The target is a GIY-YIG domain-containing protein from Elopomorpha.

Target sequence: MAEAGPSSQNTTARPDPSKPPGIGQCGSAGCICCKHIWRGHDQFQSTTTKQRYKITQHLTCKTPSVVYIIECKKCPVQYVGKTSTTLQRRFGDYRASIKRCQHRPIADHFNQKSHTINDLIIYPIKQVCGYKALKKEQDHWIRELRTFDHGLNLESYKHGKYV

Starting binder sequence: DLEFILRLIQAVIRAIDNNQSSFEAIRPSVEGKRSPEDIEDDDIYARVRLVEATAGLSRRERRRERRRIRRELKQLERQVQQDIREEQRQQ

Folding the sequences together gives this model.
Amino acid sequence: MAEAGPSSQNTTARPDPSKPPGIGQCGSAGCICCKHIWRGHDQFQSTTTKQRYKITQHLTCKTPSVVYIIECKKCPVQYVGKTSTTLQRRFGDYRASIKRCQHRPIADHFNQKSHTINDLIIYPIKQVCGYKALKKEQDHWIRELRTFDHGLNLESYKHGKYV
Amino acid sequence: DLEFILRLIQAVIRAIDNNQSSFEAIRPSVEGKRSPEDIEDDDIYARVRLVEATAGLSRRERRRERRRIRRELKQLERQVQQDIREEQRQQ
């Protein structure tokens, strides 16, 4: 909690205001997550509505507690995810799921014909601290980008059908 | 619902501490109660998948990675506990 003055104990959740807004590199040599990140971008666009949005914080694959987007180089779809750790950590899970052909939304998409993991783009869009607040922010972007209807986010239950 | 999440986190931590399957530790609590979409997006399940993936690592790497995962779960536990306290104060 930063309320008790300039406490550094909770600074892992705050963006560095001295760096330009947008998606940067994490500085780790050989980071496989960075091969899939839009570097140098401070905007993103809904593949459904074409509305553009600003990324107002400096974010990397090591920024904790982020809402993020997965896109495909070949298809106009988006997936909105969240993680309380980092994209670097979360991407490992996606990579493993794809390699093992697990039946999960992202793995299913990138394992279909004419797709590979090299088509996967991932990037953070906002750092949000707190478990409930992070989920609320994810829900906002799922609605804003319409990813239940036109993207890769799955609704819990729809029309009696379940995946 | 935060209380349920807290119990899941604590169950995974206990499974790690007892060198037991993290997936089996939470399966009775989640089967039939959580959708695949909830499982896909939840930080807890991501950590469970990472713990299970440590089986393919060397003994030293496995221990290091499991400790790292445990620390991340403890941090998440504190965040959820804070959210629970905030909800109680607003009631």

All structures and binding effects here are computed estimates that have not been tested by experiment.

Does R49->Q/Q75->H strengthen the starting binder's hold on the target?

Prediction: No, binding gets weaker. In binder helix 3, R49 forms a salt bridge with target D93, though it lies near the like charges of target R90 and R104. Glutamine gives up that bridge and only grazes the target, while H75 in helix 4 finds no lasting partner. The binder shifts, losing hydrogen bonds to target R90 and Q138. The starting design remains the reference, the best so far, on which each new design is built.

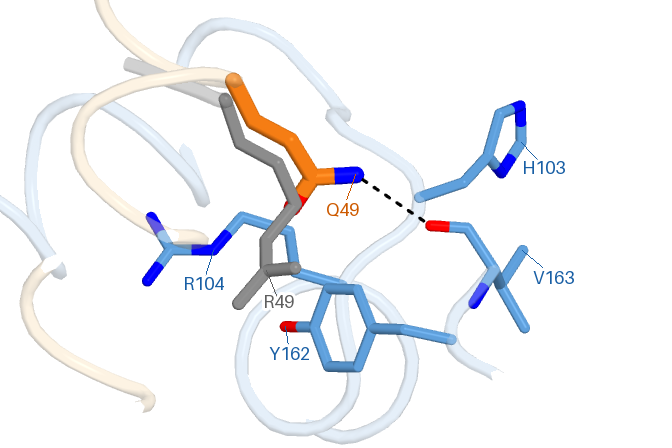
R49->Q near target H103, R104, Y162 and V163, with the old binder laid onto the new pose, the old side chain gray, the new one orange and target residues blue. In every panel, a dashed line is a polar contact in that particular model; the text goes by what most predictions agree on, which may be fewer bonds.

Does P36->W/D41->F leave the target bound more firmly than the reference does?

Prediction: No, less firmly. Both mutations lie in the binder loop before helix 3. W36 gains packing against target F148, but F41 cannot make the aspartate's hydrogen bonds to target Y79 and Q138. The binder shifts and its E40 leaves target R104, suggesting that the added packing does not repay the lost polar contacts.

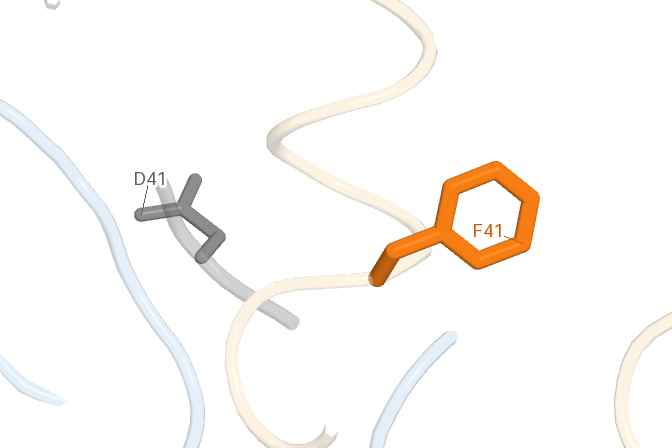
D41->F, with the old binder laid onto the new pose and no target residue close enough to draw.

Does Q75->H/Q79->D bring about stronger binding?

Prediction: No, binding roughly matches the reference. Both helix 4 glutamines only skim the target, and neither replacement holds a contact, so there is probably little to lose here.

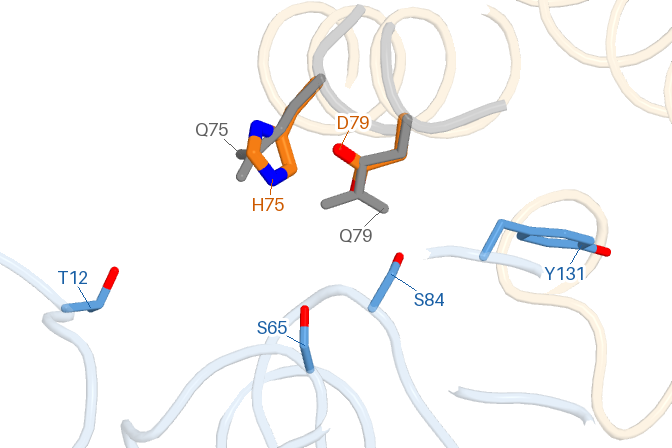
Q79->D and Q75->H with target T12, S65, S84 and Y131.

What happens to binding in the R68->M/V80->I design?

Prediction: It likely goes down. In binder helix 4, M68 still lies against target R89, now without the like charge, and I80 rests on target Y131 as valine does. These contacts do not explain the decline.

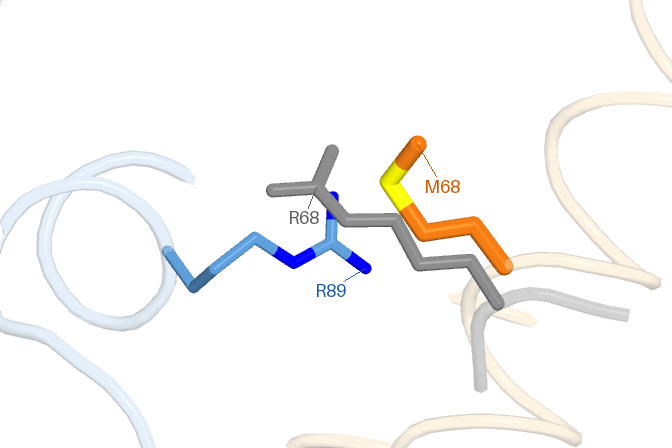
R68->M beside target R89.

Does E72->M/L76->D strengthen the binder's hold?

Prediction: No, binding weakens. Binder E72 forms a salt bridge with target R89, and L76, a turn further along helix 4, packs against target Y131. The mutations remove a matched charge and a hydrophobic contact together, which may be why the binder settles in a different pose, with both new residues near target H103.

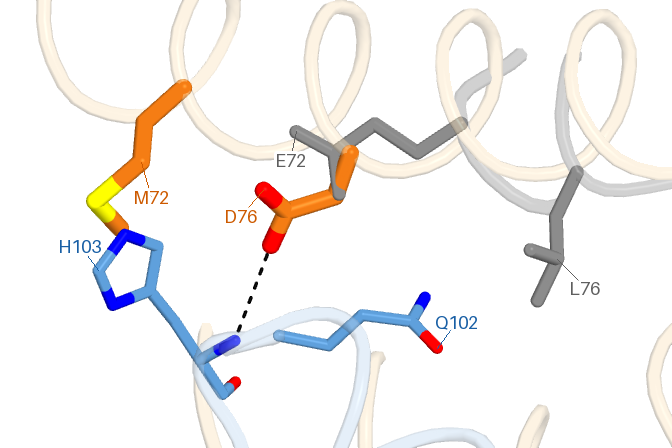
E72->M and L76->D near target Q102 and H103, with the old binder laid onto the new pose.

Is the target bound more firmly with D43->R/E72->T?

Prediction: No, far less firmly, and the binder cannot be placed reliably. In the reference, helix 3's D43 hydrogen-bonds to target T83 and S84, while E72 pairs with target R89. Removing both acids and adding a positive charge probably suits this basic surface poorly.

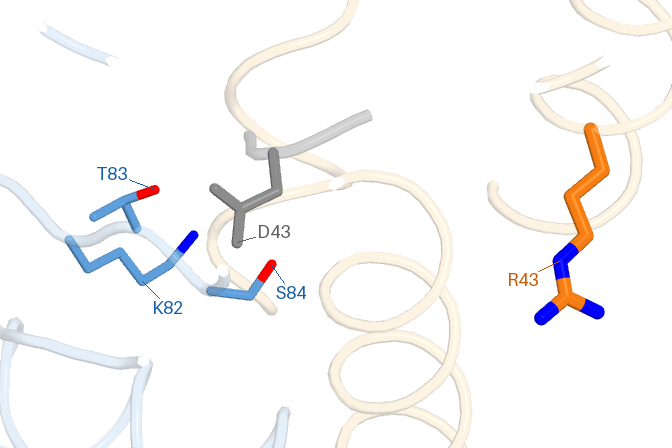
D43->R with target K82, T83 and S84, the variant laid onto the earlier pose.

Does D42->E/R49->Q/Q75->H bring about stronger binding?

Prediction: Yes, much stronger binding results, and this design becomes the reference. In binder helix 3, D42 only brushes target Y131, whereas E42 forms a salt bridge with target R104 and a backbone hydrogen bond with R90. Q49 trades its predecessor's bridge to target D93 for a hydrogen bond to Q102, and H75 stays free. The pose shifts, letting binder E37 and I39 make backbone hydrogen bonds with target R104. Since R49->Q/Q75->H alone fares worse, D42->E makes the difference in this combination, perhaps through glutamate's longer reach.

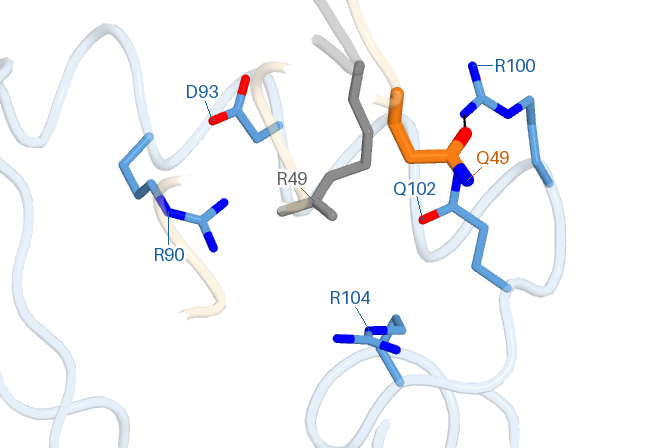
R49->Q with target R90, D93, R100, Q102 and R104.

What happens to binding with Y45->E/A46->S?

Prediction: It likely drops sharply. In binder helix 3, E45 replaces tyrosine's packing on target R104 with a salt bridge, and S46 adds a hydrogen bond to target D93, which alanine simply rests against. However, the backbone hydrogen bonds of binder E37, I39 and E42 disappear. The new polar contacts seem to cost the surrounding fit.

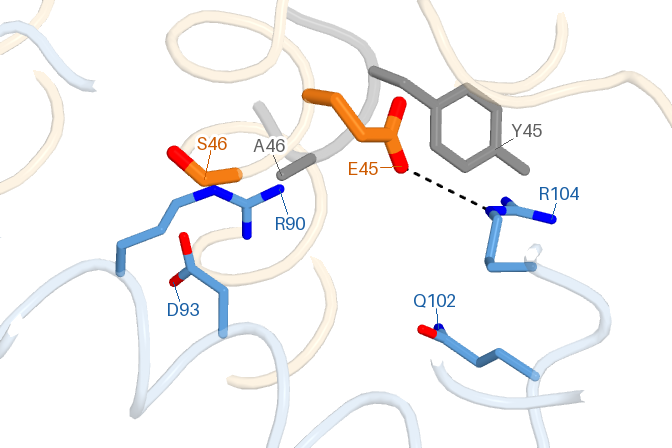
A46->S and Y45->E with target R90, D93, Q102 and R104.

Does L2->F/E40->D/R68->E strengthen the binder's hold?

Prediction: No, binding stays roughly where it is. In helix 1, F2 covers target Y131 and K132 as leucine does, and loop position 40 has little contact either way. Binder E68 removes a like charge beside target R89 but forms no salt bridge, and binder D43 loses a hydrogen bond to target S84.

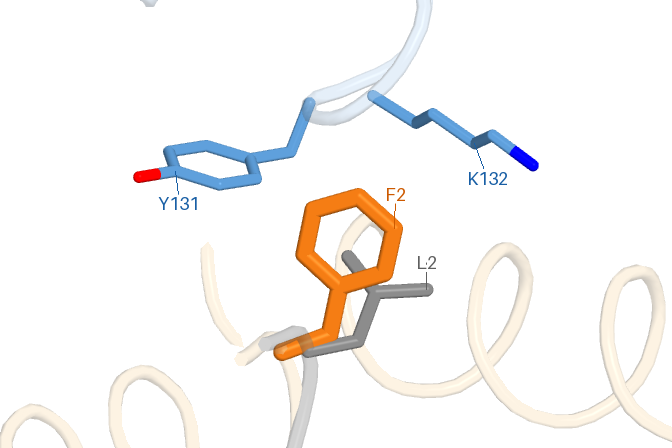
L2->F against target Y131 and K132.

Does E42->D/A46->Y/R47->A leave the target bound more firmly?

Prediction: No, about as firmly. In binder helix 3, D42 keeps the bridge to target R104 and hydrogen-bonds to target Y79 and Y94, so glutamate is not essential in this setting. Y46 spreads across target R90, D93 and Y94. A47 gives up arginine's bridge to target D93, along with its like charge near R89. Gains and losses may cancel.

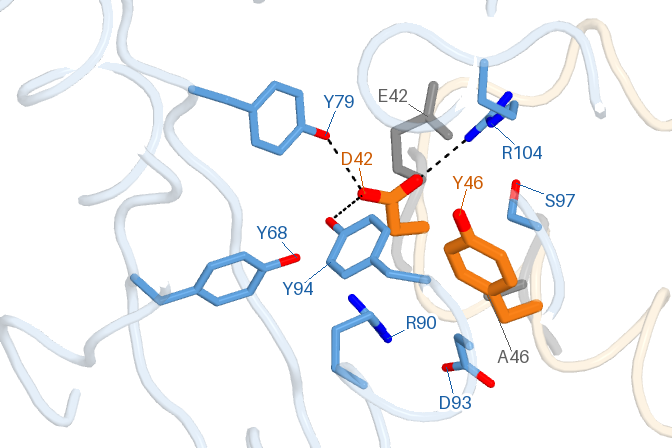
E42->D and A46->Y with target Y68, Y79, R90, D93, Y94, S97 and R104.

Does E37->W/D43->N bring about stronger binding?

Prediction: No, binding weakens greatly. Binder loop residue 37 loses its backbone hydrogen bond with target R104. In the reference, binder D43 bonds to target T83 and S84 and pairs with R90; asparagine, similar in shape but uncharged, keeps none of this, and the pose shifts. Together with the D43->R design, this suggests the acid matters, though neither mutation is tested alone.

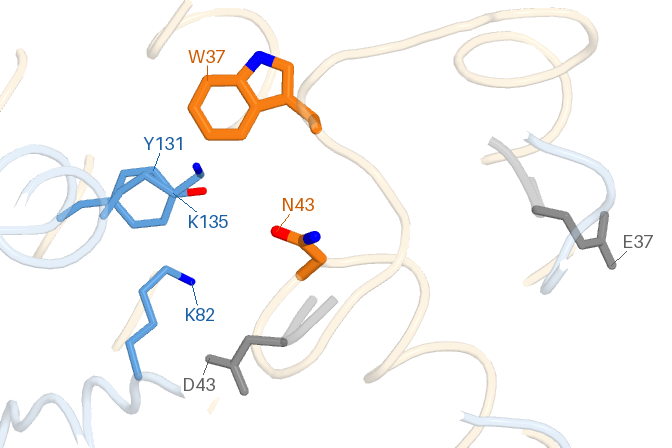
D43->N and E37->W near target K82, Y131 and K135, with the old binder laid onto the new pose.

What happens to binding in the F4->Q/E37->D design?

Prediction: It likely stays put. Position 4 in binder helix 1 has no lasting target contact as either residue. Binder D37 preserves the backbone hydrogen bond with target R104, which apparently tolerates a shorter acid.

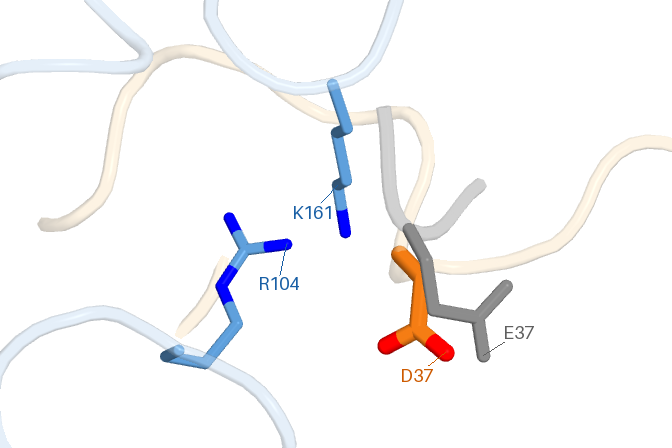
E37->D with target R104 and K161.

Does Q49->R/D83->N strengthen the binder's hold?

Prediction: No, binding is about unchanged. Restoring binder R49 loses the hydrogen bond to target Q102, so that bond looks dispensable. In helix 4, N83 still bonds to the backbone of target K132, a job that needs no charge, while binder Q79 takes over the bond to the backbone of target Y131.

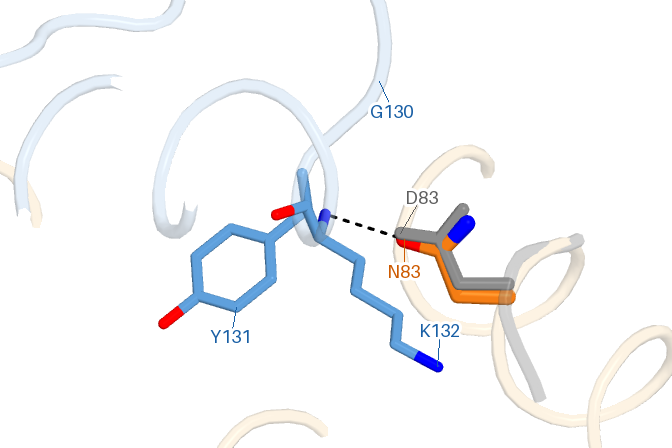
D83->N with target G130, Y131 and K132.

Is the target held more firmly with D41->S/V80->E?

Prediction: No, far less firmly, with no dependable pose. In the reference, binder D41 pairs with target K82 and hydrogen-bonds to Y131, while binder V80 packs on that same tyrosine. Serine cannot form the salt bridge, and glutamate brings charge to a hydrophobic contact; either could be responsible.

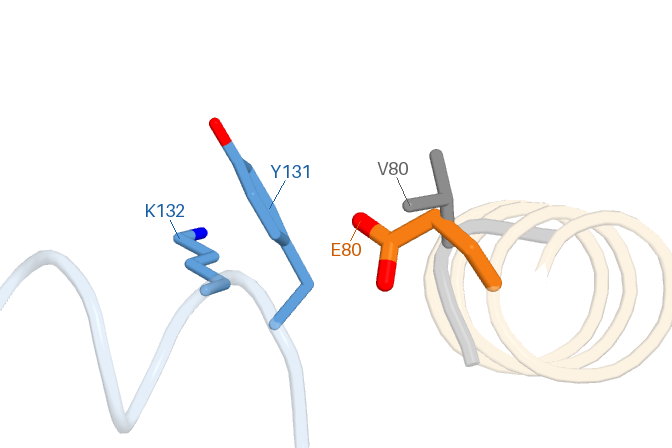
V80->E with target Y131 and K132, the variant laid onto the earlier pose.

Does D38->Y/E40->N bring about stronger binding?

Prediction: No, binding weakens. In the binder loop, previously unengaged position 38 gains a backbone hydrogen bond with target Y162, while position 40 remains peripheral. Binder E42 and D43 lose their bonds to target R90, and binder A46 lifts off target D93, so the loop change may unsettle helix 3.

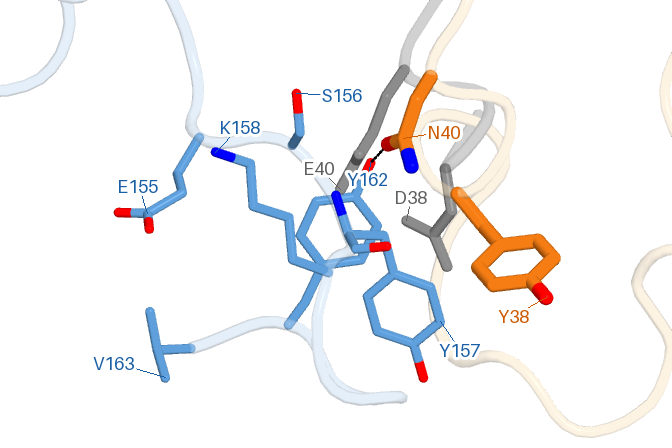
E40->N and D38->Y with target E155, S156, Y157, K158, Y162 and V163.

What happens to binding with I44->Y/Q49->E/E65->D?

Prediction: It likely falls a long way. Binder position 44 loses its faint contact with target Y131. Binder E49 leaves target Q102 to pair with R104, and D65 in helix 4 pairs with target R100 instead of R89. The pose shifts and the backbone hydrogen bonds of binder E37, I39 and E42 vanish. The acids may be drawing the binder into a poorer position.

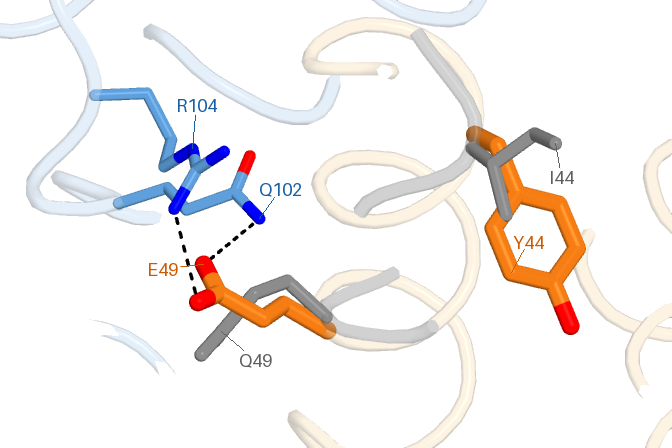
Q49->E and I44->Y near target Q102 and R104, with the old binder laid onto the new pose.

Does K33->L/R68->Q strengthen the binder's hold?

Prediction: Yes, it strengthens binding, and this design becomes the reference. Binder loop position 33 makes no lasting target contact before or after. Binder Q68 only grazes target R89, removing the like-charge encounter, and the gain comes despite binder E37 losing its backbone bond. Less repulsion may help, but the designs with M68 and E68 also remove that charge without improving, so the cause remains uncertain.

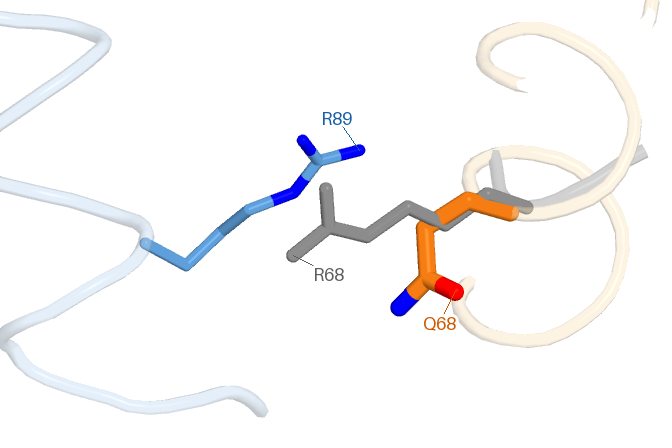
R68->Q beside target R89.

Does D41->E/Y45->W/L76->P leave the target bound more firmly?

Prediction: No, far less firmly, and no trustworthy pose emerges. The mutations alter binder D41's contacts with target K82 and Y131, Y45's packing on target R104, and L76's packing on target Y131. Proline may disrupt helix 4, and the larger residues at 41 and 45 may not fit, but their effects cannot be separated.

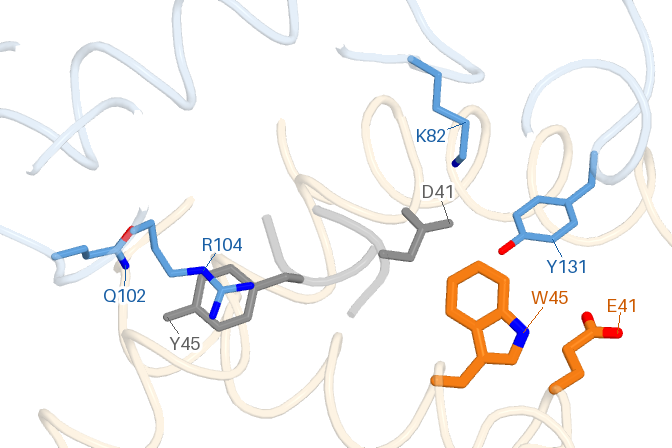
D41->E and Y45->W with target K82, Q102, R104 and Y131, the variant laid onto the earlier pose.

The best design overall carries K33->L/D42->E/R49->Q/R68->Q/Q75->H. It has a confidently modeled interface and is predicted to bind far better than the start.

Final binder sequence: DLEFILRLIQAVIRAIDNNQSSFEAIRPSVEGLRSPEDIEDEDIYARVQLVEATAGLSRRERRRERRQIRRELKHLERQVQQDIREEQRQQ

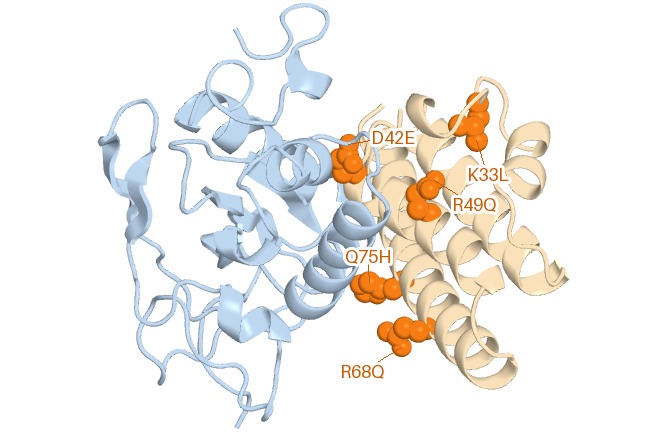
The whole final complex, with the target pale blue, the binder pale orange and side chains that differ from the start as orange spheres.

For this target, the predictions favor well-placed acids facing its basic residues: binder D41 at target K82, E42 at R104, D43 at R90 and the T83 and S84 hydrogen-bonding site, E65 and E72 at R89, and E87 at K132. They also favor hydrophobic side chains around target Y131, supplied by binder L2, I5, L76 and V80, and the packing of binder Y45 on target R104. Binder position 83 can be aspartate or asparagine to bond with the target backbone at K132, and neutral glutamine at 68 is compatible with the neighboring target R89.

Most mutations come in groups, so the cautions are tentative. The predictions disfavor removing the acids at binder 41, 43 or 72, placing charge at 76 or 80, and putting proline in helix 4. Extra acids at binder 45 or 49 reach target R104 but appear in much poorer designs, so a new salt bridge seems worthwhile only if the surrounding contacts survive.